Researcher: The target is a bacterial luciferase domain-containing protein: MSVSGANEKIQKILREWSGLTTGTHRFGGIAFNFGKREIGHTHGNSLVDIPFPMKIRNEVIGKGEAVEHHVLPESGWVSVHLEKEKDIDNTINLLRRSYELAVIQKKKSAV

The starting design is a 77-residue minibinder: QSLFDKMAKLFDPEKSLEELNIILAMMAIFAEKLDPKNKRANKAIDKLLEKMKKAKTPKEAAKVGRELARALKEILQ

This is the structural model for those sequences.
Amino acid sequence: MSVSGANEKIQKILREWSGLTTGTHRFGGIAFNFGKREIGHTHGNSLVDIPFPMKIRNEVIGKGEAVEHHVLPESGWVSVHLEKEKDIDNTINLLRRSYELAVIQKKKSAV
Amino acid sequence: QSLFDKMAKLFDPEKSLEELNIILAMMAIFAEKLDPKNKRANKAIDKLLEKMKKAKTPKEAAKVGRELARALKEILQ
Repeated sequence: MSVSGANEKIQKILREWSGLTTGTHRFGGIAFNFGKREIGHTHGNSLVDIPFPMKIRNEVIGKGEAVEHHVLPESGWVSVHLEKEKDIDNTINLLRRSYELAVIQKKKSAV
Repeated sequence: QSLFDKMAKLFDPEKSLEELNIILAMMAIFAEKLDPKNKRANKAIDKLLEKMKKAKTPKEAAKVGRELARALKEILQ
């Protein structure tokens, strides 16, 4: 299952975020980074993986906003399956949360 | 039990081609993050990604995934 155009839509929104960079990888997706910290990455139009600290990962999964990562089910990585248009909005909200953690971490390191 | 042993079990021929391709990509991304400079691992990933492109059935795709999982276990574990 996938949402047509989801990958492009996500990229268009995220590139407006200060300091966010993108790269392609050979696995058919886009990685989003803030400095050296990865915010998340897409798998085509089908799925987005997002890394969180364990406490936030547990909260996000417990609320039903994402599921465990297939390959790293016990890690801070969560997966959002893109099945409906509204899943894009949910995904962007979670990516924003990951991005804000990266911004906070950079500010602490600079002080 | 090695994480790659657990990952090999994910390559179940009852899954769709799409899901098997995503699982392969997830495993490959994890392996790259573990040791980005590992030439043997990167070569194995490239080879098995090409094989996955040619897999026409879930059974074929699952075999490719298990092959990569075993190769990565030998190289990285």

Where do they meet?

Modeller: Every structure and binding effect here comes from computation rather than measurement. The target's site has a histidine cluster (H25, H41, H43, H69 and H70), hydrophobic loop residues F27, V71 and L72, and charged side chains including R26, E38 and D49. The binder lays helix 2 across it, flanked by helices 1 and 3.

Researcher: In helix 2, binder M26 rests against target L47, H69, H70 and V71, while binder E32 meets target R26 and F27. In helix 3, N42 grazes target R26, and binder L49 touches target R26 and F27. How would M26→I/E32→S/N42→H/L49→K change engagement?

Modeller: Predicted engagement weakens greatly, and no reliable pose emerges. Losing packing and a salt bridge together may be responsible.

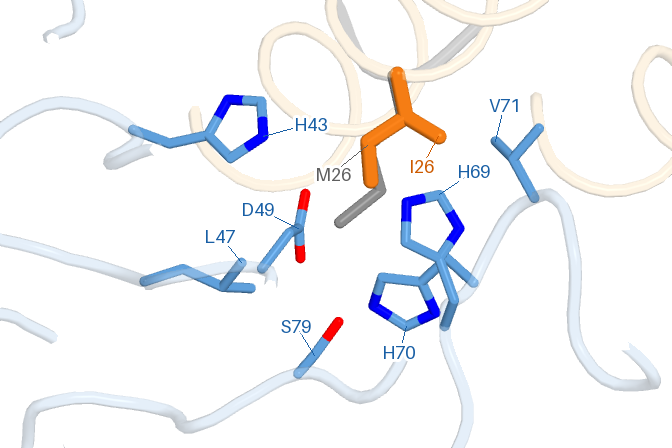
M26→I, overlaid on the earlier pose near target L47, H69, H70 and V71, with the old side chain gray, the new orange and target residues blue. The close-ups each come from a single predicted structure, whose polar contacts are dashed; the discussion ignores those that don't recur across predictions.

Researcher: Binder E18 hydrogen-bonds to target S46 and the M1 backbone. Binder L20 has no steady contact, M26 sits among the histidines, and I29 touches target F27 and H41. Is E18→D/L20→S/M26→Y/I29→V stronger or weaker than the start?

Modeller: Far weaker in the prediction, with no dependable placement. Tyrosine may crowd the cluster, though any of these mutations could contribute.

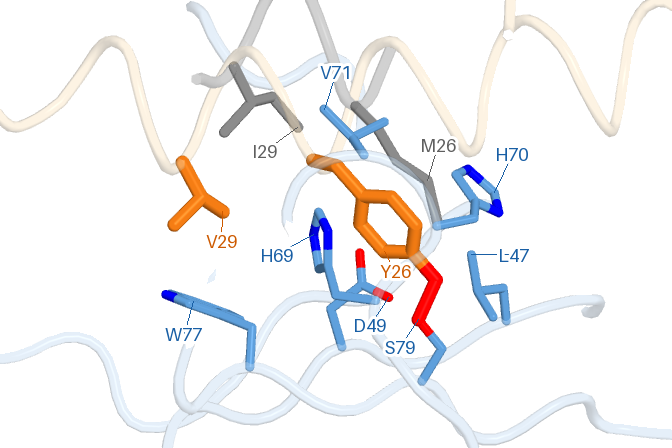
M26→Y and I29→V, with target L47, H69, H70, V71 and W77.

Researcher: Binder L24, in helix 2, makes no lasting contact. Should L24→F be considered a gain-of-binding mutation?

Modeller: Yes, it gains predicted binding and is carried forward. The ring only brushes target F27, so contacts explain little of the gain.

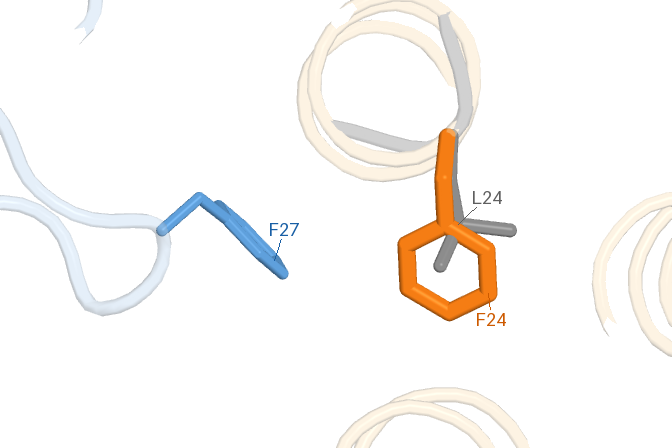
L24→F beside target F27.

Researcher: Binder I29 lies against target F27 and H41, while K43, in helix 3, is off the interface. What would I29→Q/K43→E do to engagement?

Modeller: It sharply weakens modelled engagement. The glutamine keeps target F27 but loses H41, the glutamate finds no partner, and binder K33 leaves target W77. Lost hydrophobic packing is a plausible cause.

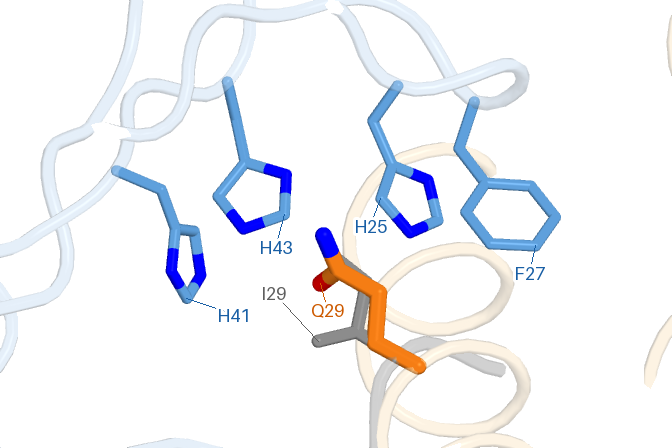
I29→Q with target H25, F27, H41 and H43.

Researcher: Binder L10, in helix 1, touches target V71. Binder E18 bonds to target M1 and S46, binder A25 meets target F27, and binder K33 reaches target E38 and W77. Is L10→N/E18→K/A25→F/K33→G stronger or weaker than the best design so far?

Modeller: Much weaker, as computed, and its pose is uncertain. Several contacts are disturbed at once, and glycine may also loosen helix 2.

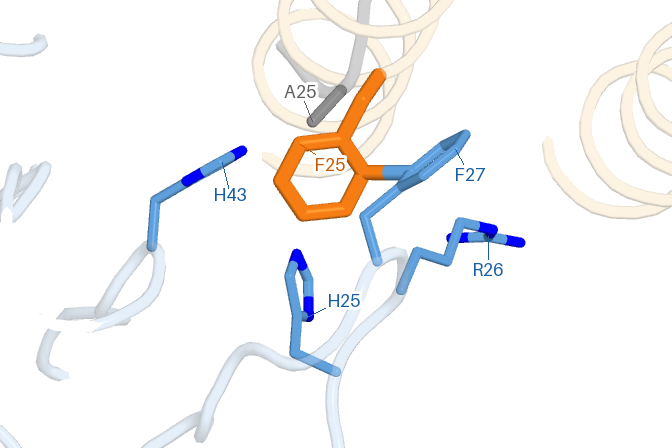
A25→F with target H25, R26, F27 and H43.

Researcher: Binder E19 skims target H70, and binder M26 occupies the cluster. Binder E32 and L49 contact target R26 and F27, respectively. Does E19→D/M26→L/E32→D/L49→F gain binding?

Modeller: No, predicted binding drops steeply, leaving no trustworthy pose. These mutations preserve charge and hydrophobic character, so length and shape probably matter somewhere among them.

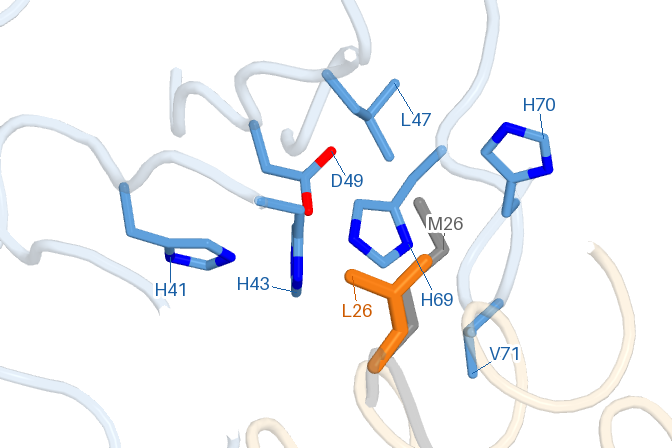
M26→L with target H41, H43, H69, H70 and V71.

Researcher: Binder E19 and I22 border target H70 and H43, and binder E32 and K33 form salt bridges with target R26 and E38. How would E19→A/I22→V/E32→K/K33→W affect engagement?

Modeller: It is expected to weaken severely, and the binder cannot be placed reliably. Removing both charge pairings and putting lysine near an arginine could explain that.

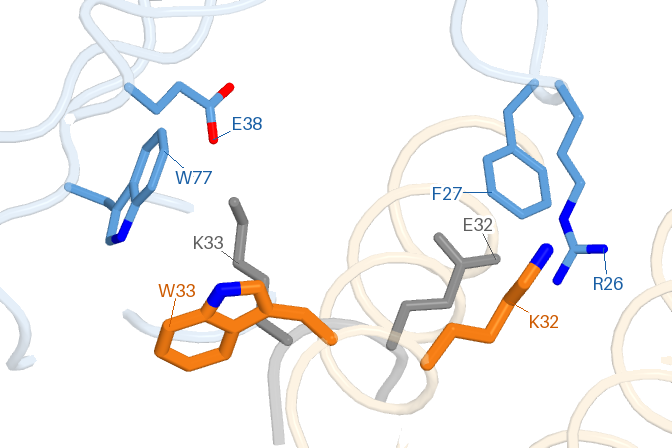
K33→W and E32→K, overlaid on the earlier pose with target R26, F27, E38 and W77.

Researcher: Take I29→Q alone, replacing the isoleucine against target F27 and H41. Stronger or weaker?

Modeller: Far weaker by prediction, so this mutation suffices for a large loss. Glutamine touches target F27 and hydrogen-bonds to target H25, but contacts with target H41 and W77 disappear again. In these surroundings, the bond apparently cannot repay the lost packing.

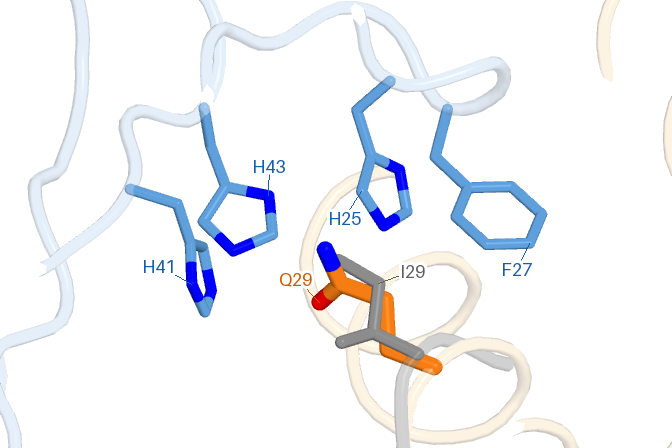
I29→Q alone, with target H25, F27, H41 and H43.

Researcher: Binder M26 still contacts target L47, H69, H70 and V71, while R66, in helix 4, has no steady partner. Is M26→D/R66→K a gain-of-binding design?

Modeller: Yes, computed binding improves, and both mutations stay. The aspartate hydrogen-bonds to target H41, H43, H69 and H70. Binder I23 shifts from target H70 to V71, and binder M7 picks up target L72. A carboxylate can accept hydrogen bonds from histidines, which may outweigh repulsion from nearby target D49, although the two mutations are not separated.

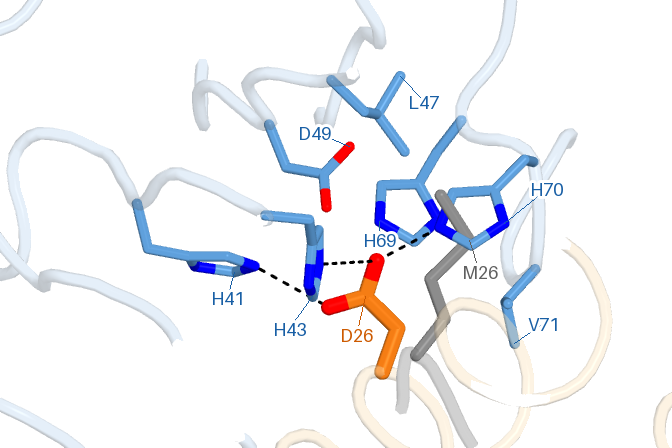
M26→D with target H41, H43, D49, H69 and H70.

Researcher: Binder E19 now lacks a steady contact, and I29 touches target H25, F27 and H41. Binder F30 meets target L72, and binder D46 pairs with target R26. How would E19→Q/I29→Q/F30→Y/D46→E change engagement?

Modeller: It strengthens predicted engagement and becomes the best design so far. Binder Q19 stays free, Y30 and E46 keep their predecessors' partners, and Q29 leans on target H25 while hydrogen-bonding to target E38. Binder D26 also bonds to target H25. Glutamine may suit the polar network around aspartate better than it suited the methionine design, but the accompanying mutations could instead be offsetting a cost.

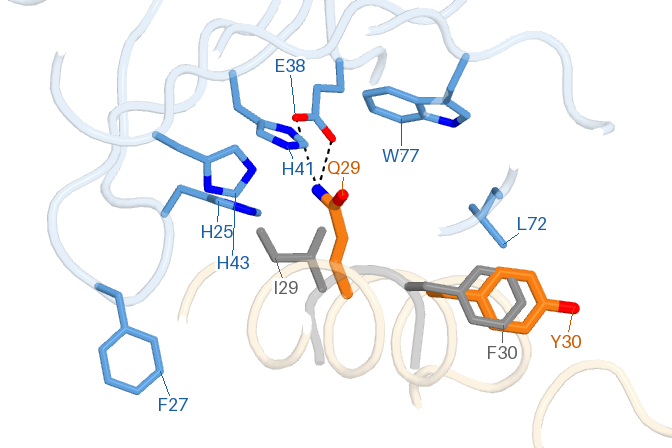
I29→Q and F30→Y with target H25, F27, E38, H41 and L72.

Researcher: Binder L10 and I23 touch target V71, binder F24 now rests on target F27, and binder I45 grazes target R26. Is L10→F/I23→V/F24→L/I45→F stronger or weaker?

Modeller: Much weaker in the modelling, without a credible pose. All remain hydrophobic, which suggests that fit matters, and one mutation undoes the earlier gain at binder position 24.

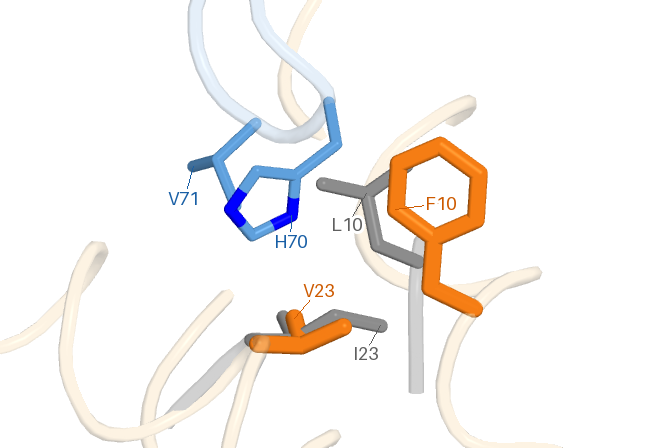
L10→F and I23→V with target H70 and V71.

Researcher: Binder N21 lies against target F27, and binder D26 bonds across the histidine cluster. Should N21→F/D26→Y count as a gain?

Modeller: No, it loses heavily in predicted binding, and no pose is convincing. Tyrosine probably cannot reproduce the compact carboxylate's network, though the phenylalanine may also interfere.

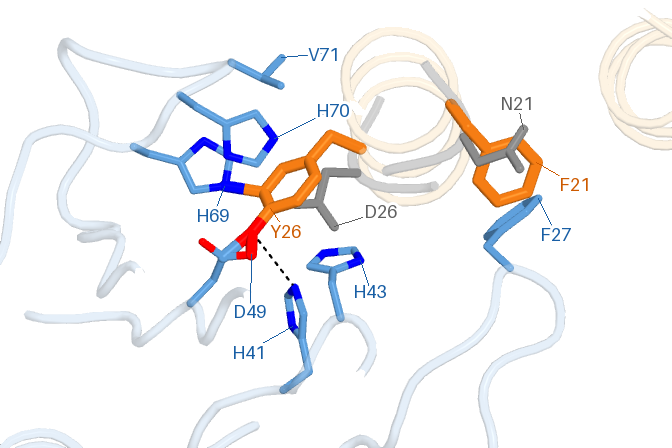
D26→Y and N21→F with target F27, H41, H43, H69 and H70.

Researcher: Binder D26 and Q29 bond to the target's histidines and E38, while binder E46 and L49 meet its R26–F27 loop. How would D26→T/Q29→A/E46→D/L49→G alter engagement?

Modeller: Computed engagement falls sharply. Threonine hydrogen-bonds only to target H70, alanine loses contact, and glycine scarcely reaches target F27. The aspartate keeps the salt bridge, so the thinner network and lost packing are likelier causes.

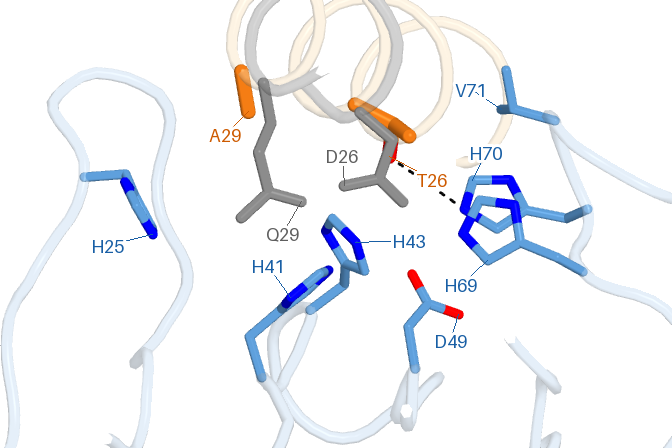
D26→T and Q29→A with target H25, H41, H43, H69 and H70.

Researcher: Binder E46, in helix 3, forms a salt bridge with target R26. Is E46→R stronger or weaker than the best design so far?

Modeller: Neither, it is predicted to be about on par and is not kept. Arginine makes no steady contact. The bridge seems dispensable, perhaps because binder E32 also pairs with target R26.

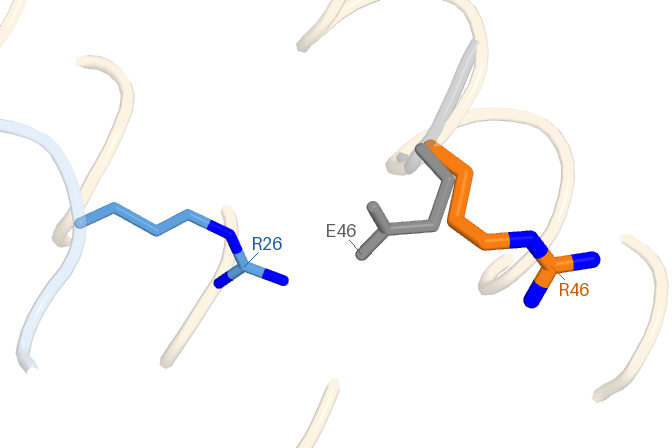
E46→R with target R26.

Researcher: Binder K6, in helix 1, only just reaches target E74. Does K6→R gain binding?

Modeller: No, modelled binding is about the same, so lysine stays. Arginine does form a salt bridge with target E74, but competition from water may leave such a peripheral pair worth little.

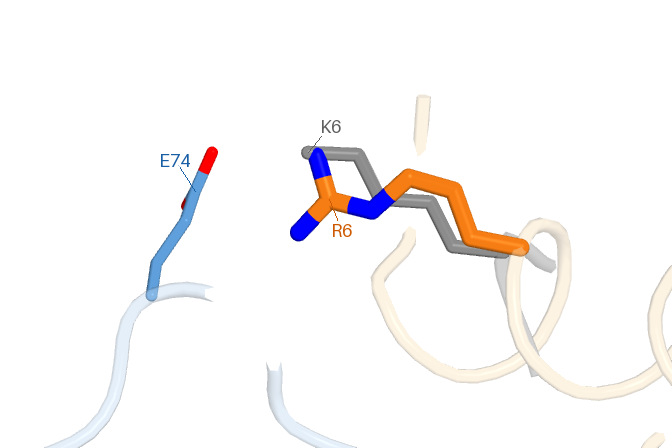
K6→R with target E74.

Researcher: Binder F24 contacts target F27, and binder K33 pairs with target E38. How would F24→G/K33→I change engagement?

Modeller: It greatly weakens predicted engagement. Both positions lose their partners, and binder L3 and M7 leave target L72. The lost ring, lost charge and glycine's flexibility could each contribute.

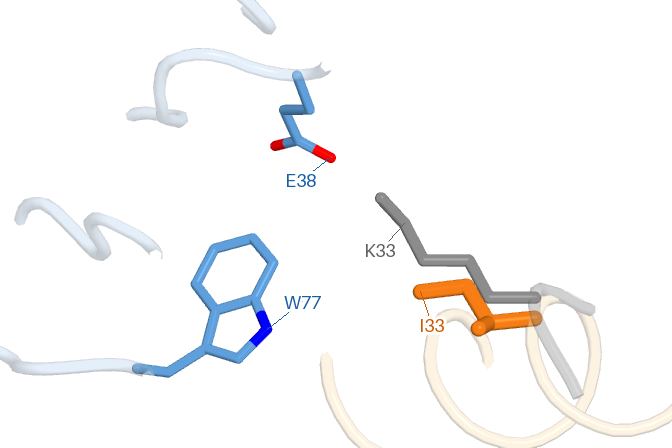
K33→I with target E38 and W77.

Researcher: Binder Y30, in helix 2, sits against target L72. Is Y30→I stronger or weaker?

Modeller: Weaker, by prediction. Isoleucine touches both target V71 and L72, but binder L3 and M7 lose target L72, and contacts around target F27 rearrange. An aromatic ring may seat the neighbouring helix better.

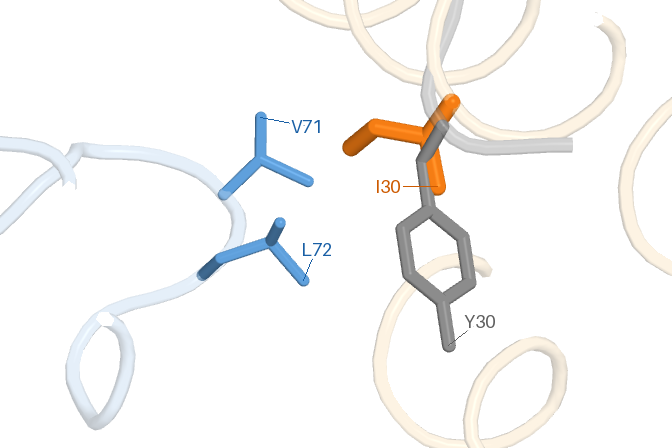
Y30→I with target V71 and L72.

Researcher: Binder L17, early in helix 2, has no regular target contact. Is L17→I a gain-of-binding mutation?

Modeller: No, its computed effect is roughly neutral, and leucine is retained. Isoleucine also stays off the target, which probably explains this.

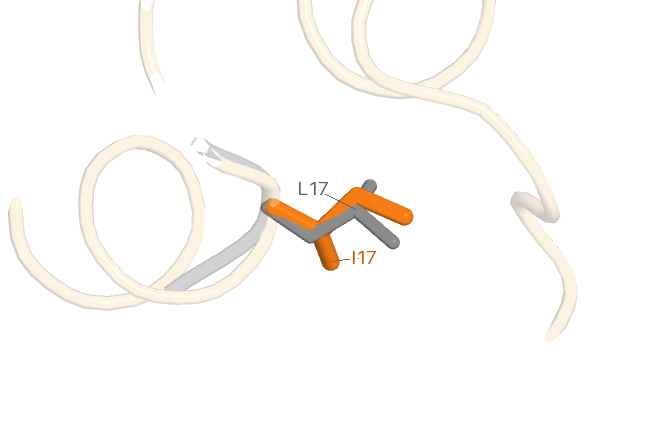
L17→I, with no target residue near enough to draw.

Researcher: Binder I23 rests on target V71, and binder E32 pairs with target R26. What would I23→E/E32→L do to engagement?

Modeller: It is predicted to weaken greatly. The new glutamate hydrogen-bonds to target H70, but leucine cannot keep the salt bridge, and helix 1 loses contacts with target V71 and L72. Each new side chain may be mismatched to its surroundings.

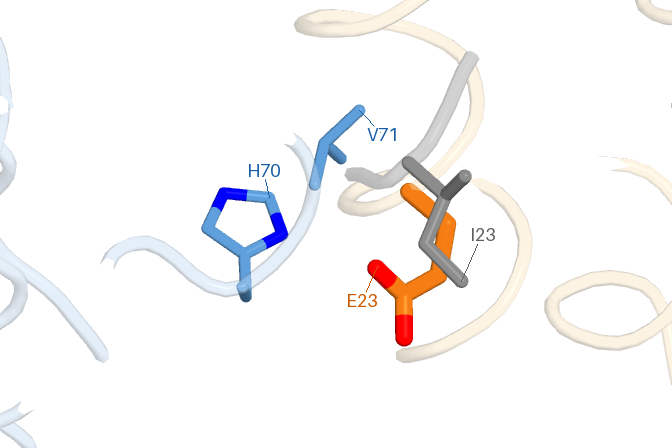
I23→E with target H70 and V71.

Researcher: Which design is best overall?

Modeller: The one carrying E19→Q/L24→F/M26→D/I29→Q/F30→Y/D46→E/R66→K. Its predicted binding is far better than the start's, and its interface is modelled with confidence: QSLFDKMAKLFDPEKSLEQLNIIFADMAQYAEKLDPKNKRANKAIEKLLEKMKKAKTPKEAAKVGKELARALKEILQ

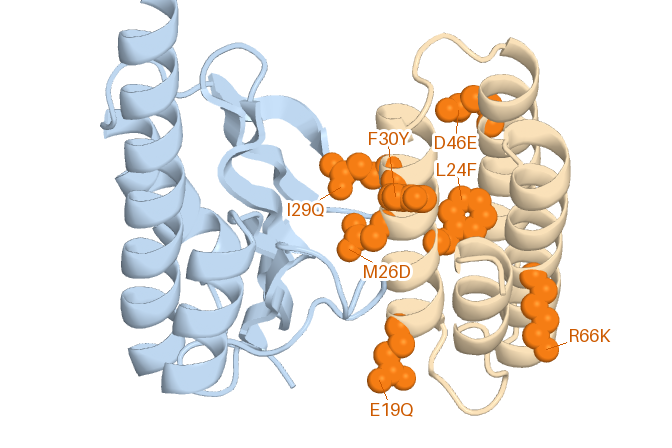
The final complex, with the target pale blue, the binder pale orange and side chains that differ from the start as orange spheres.

Researcher: What does this target want from a binder?

Modeller: The predictions favor a polar centre on helix 2 with hydrophobic packing on either side. Binder D26 bonds to the target's histidines, while binder Q29 and K33 engage target E38. That glutamine depends on context: with methionine at binder position 26, isoleucine is much preferred at 29.

On one flank, binder L3, M7, L10, I23 and an aromatic residue at 30 cover target V71 and L72. On the other, binder F24 and L49 meet target F27, and binder E32 pairs with target R26. Single mutations support the aromatic rings at 24 and 30, whereas most other preferences are inferred from combined changes.

The substitutions tried alone at binder positions 6, 17 and 46 matter little, even when a salt bridge forms or breaks. The predictions disfavor designs that put bulky or branched residues at 26, introduce glycine at helical contacts, add charge at 23, or remove the complementary charges at 32 and 33.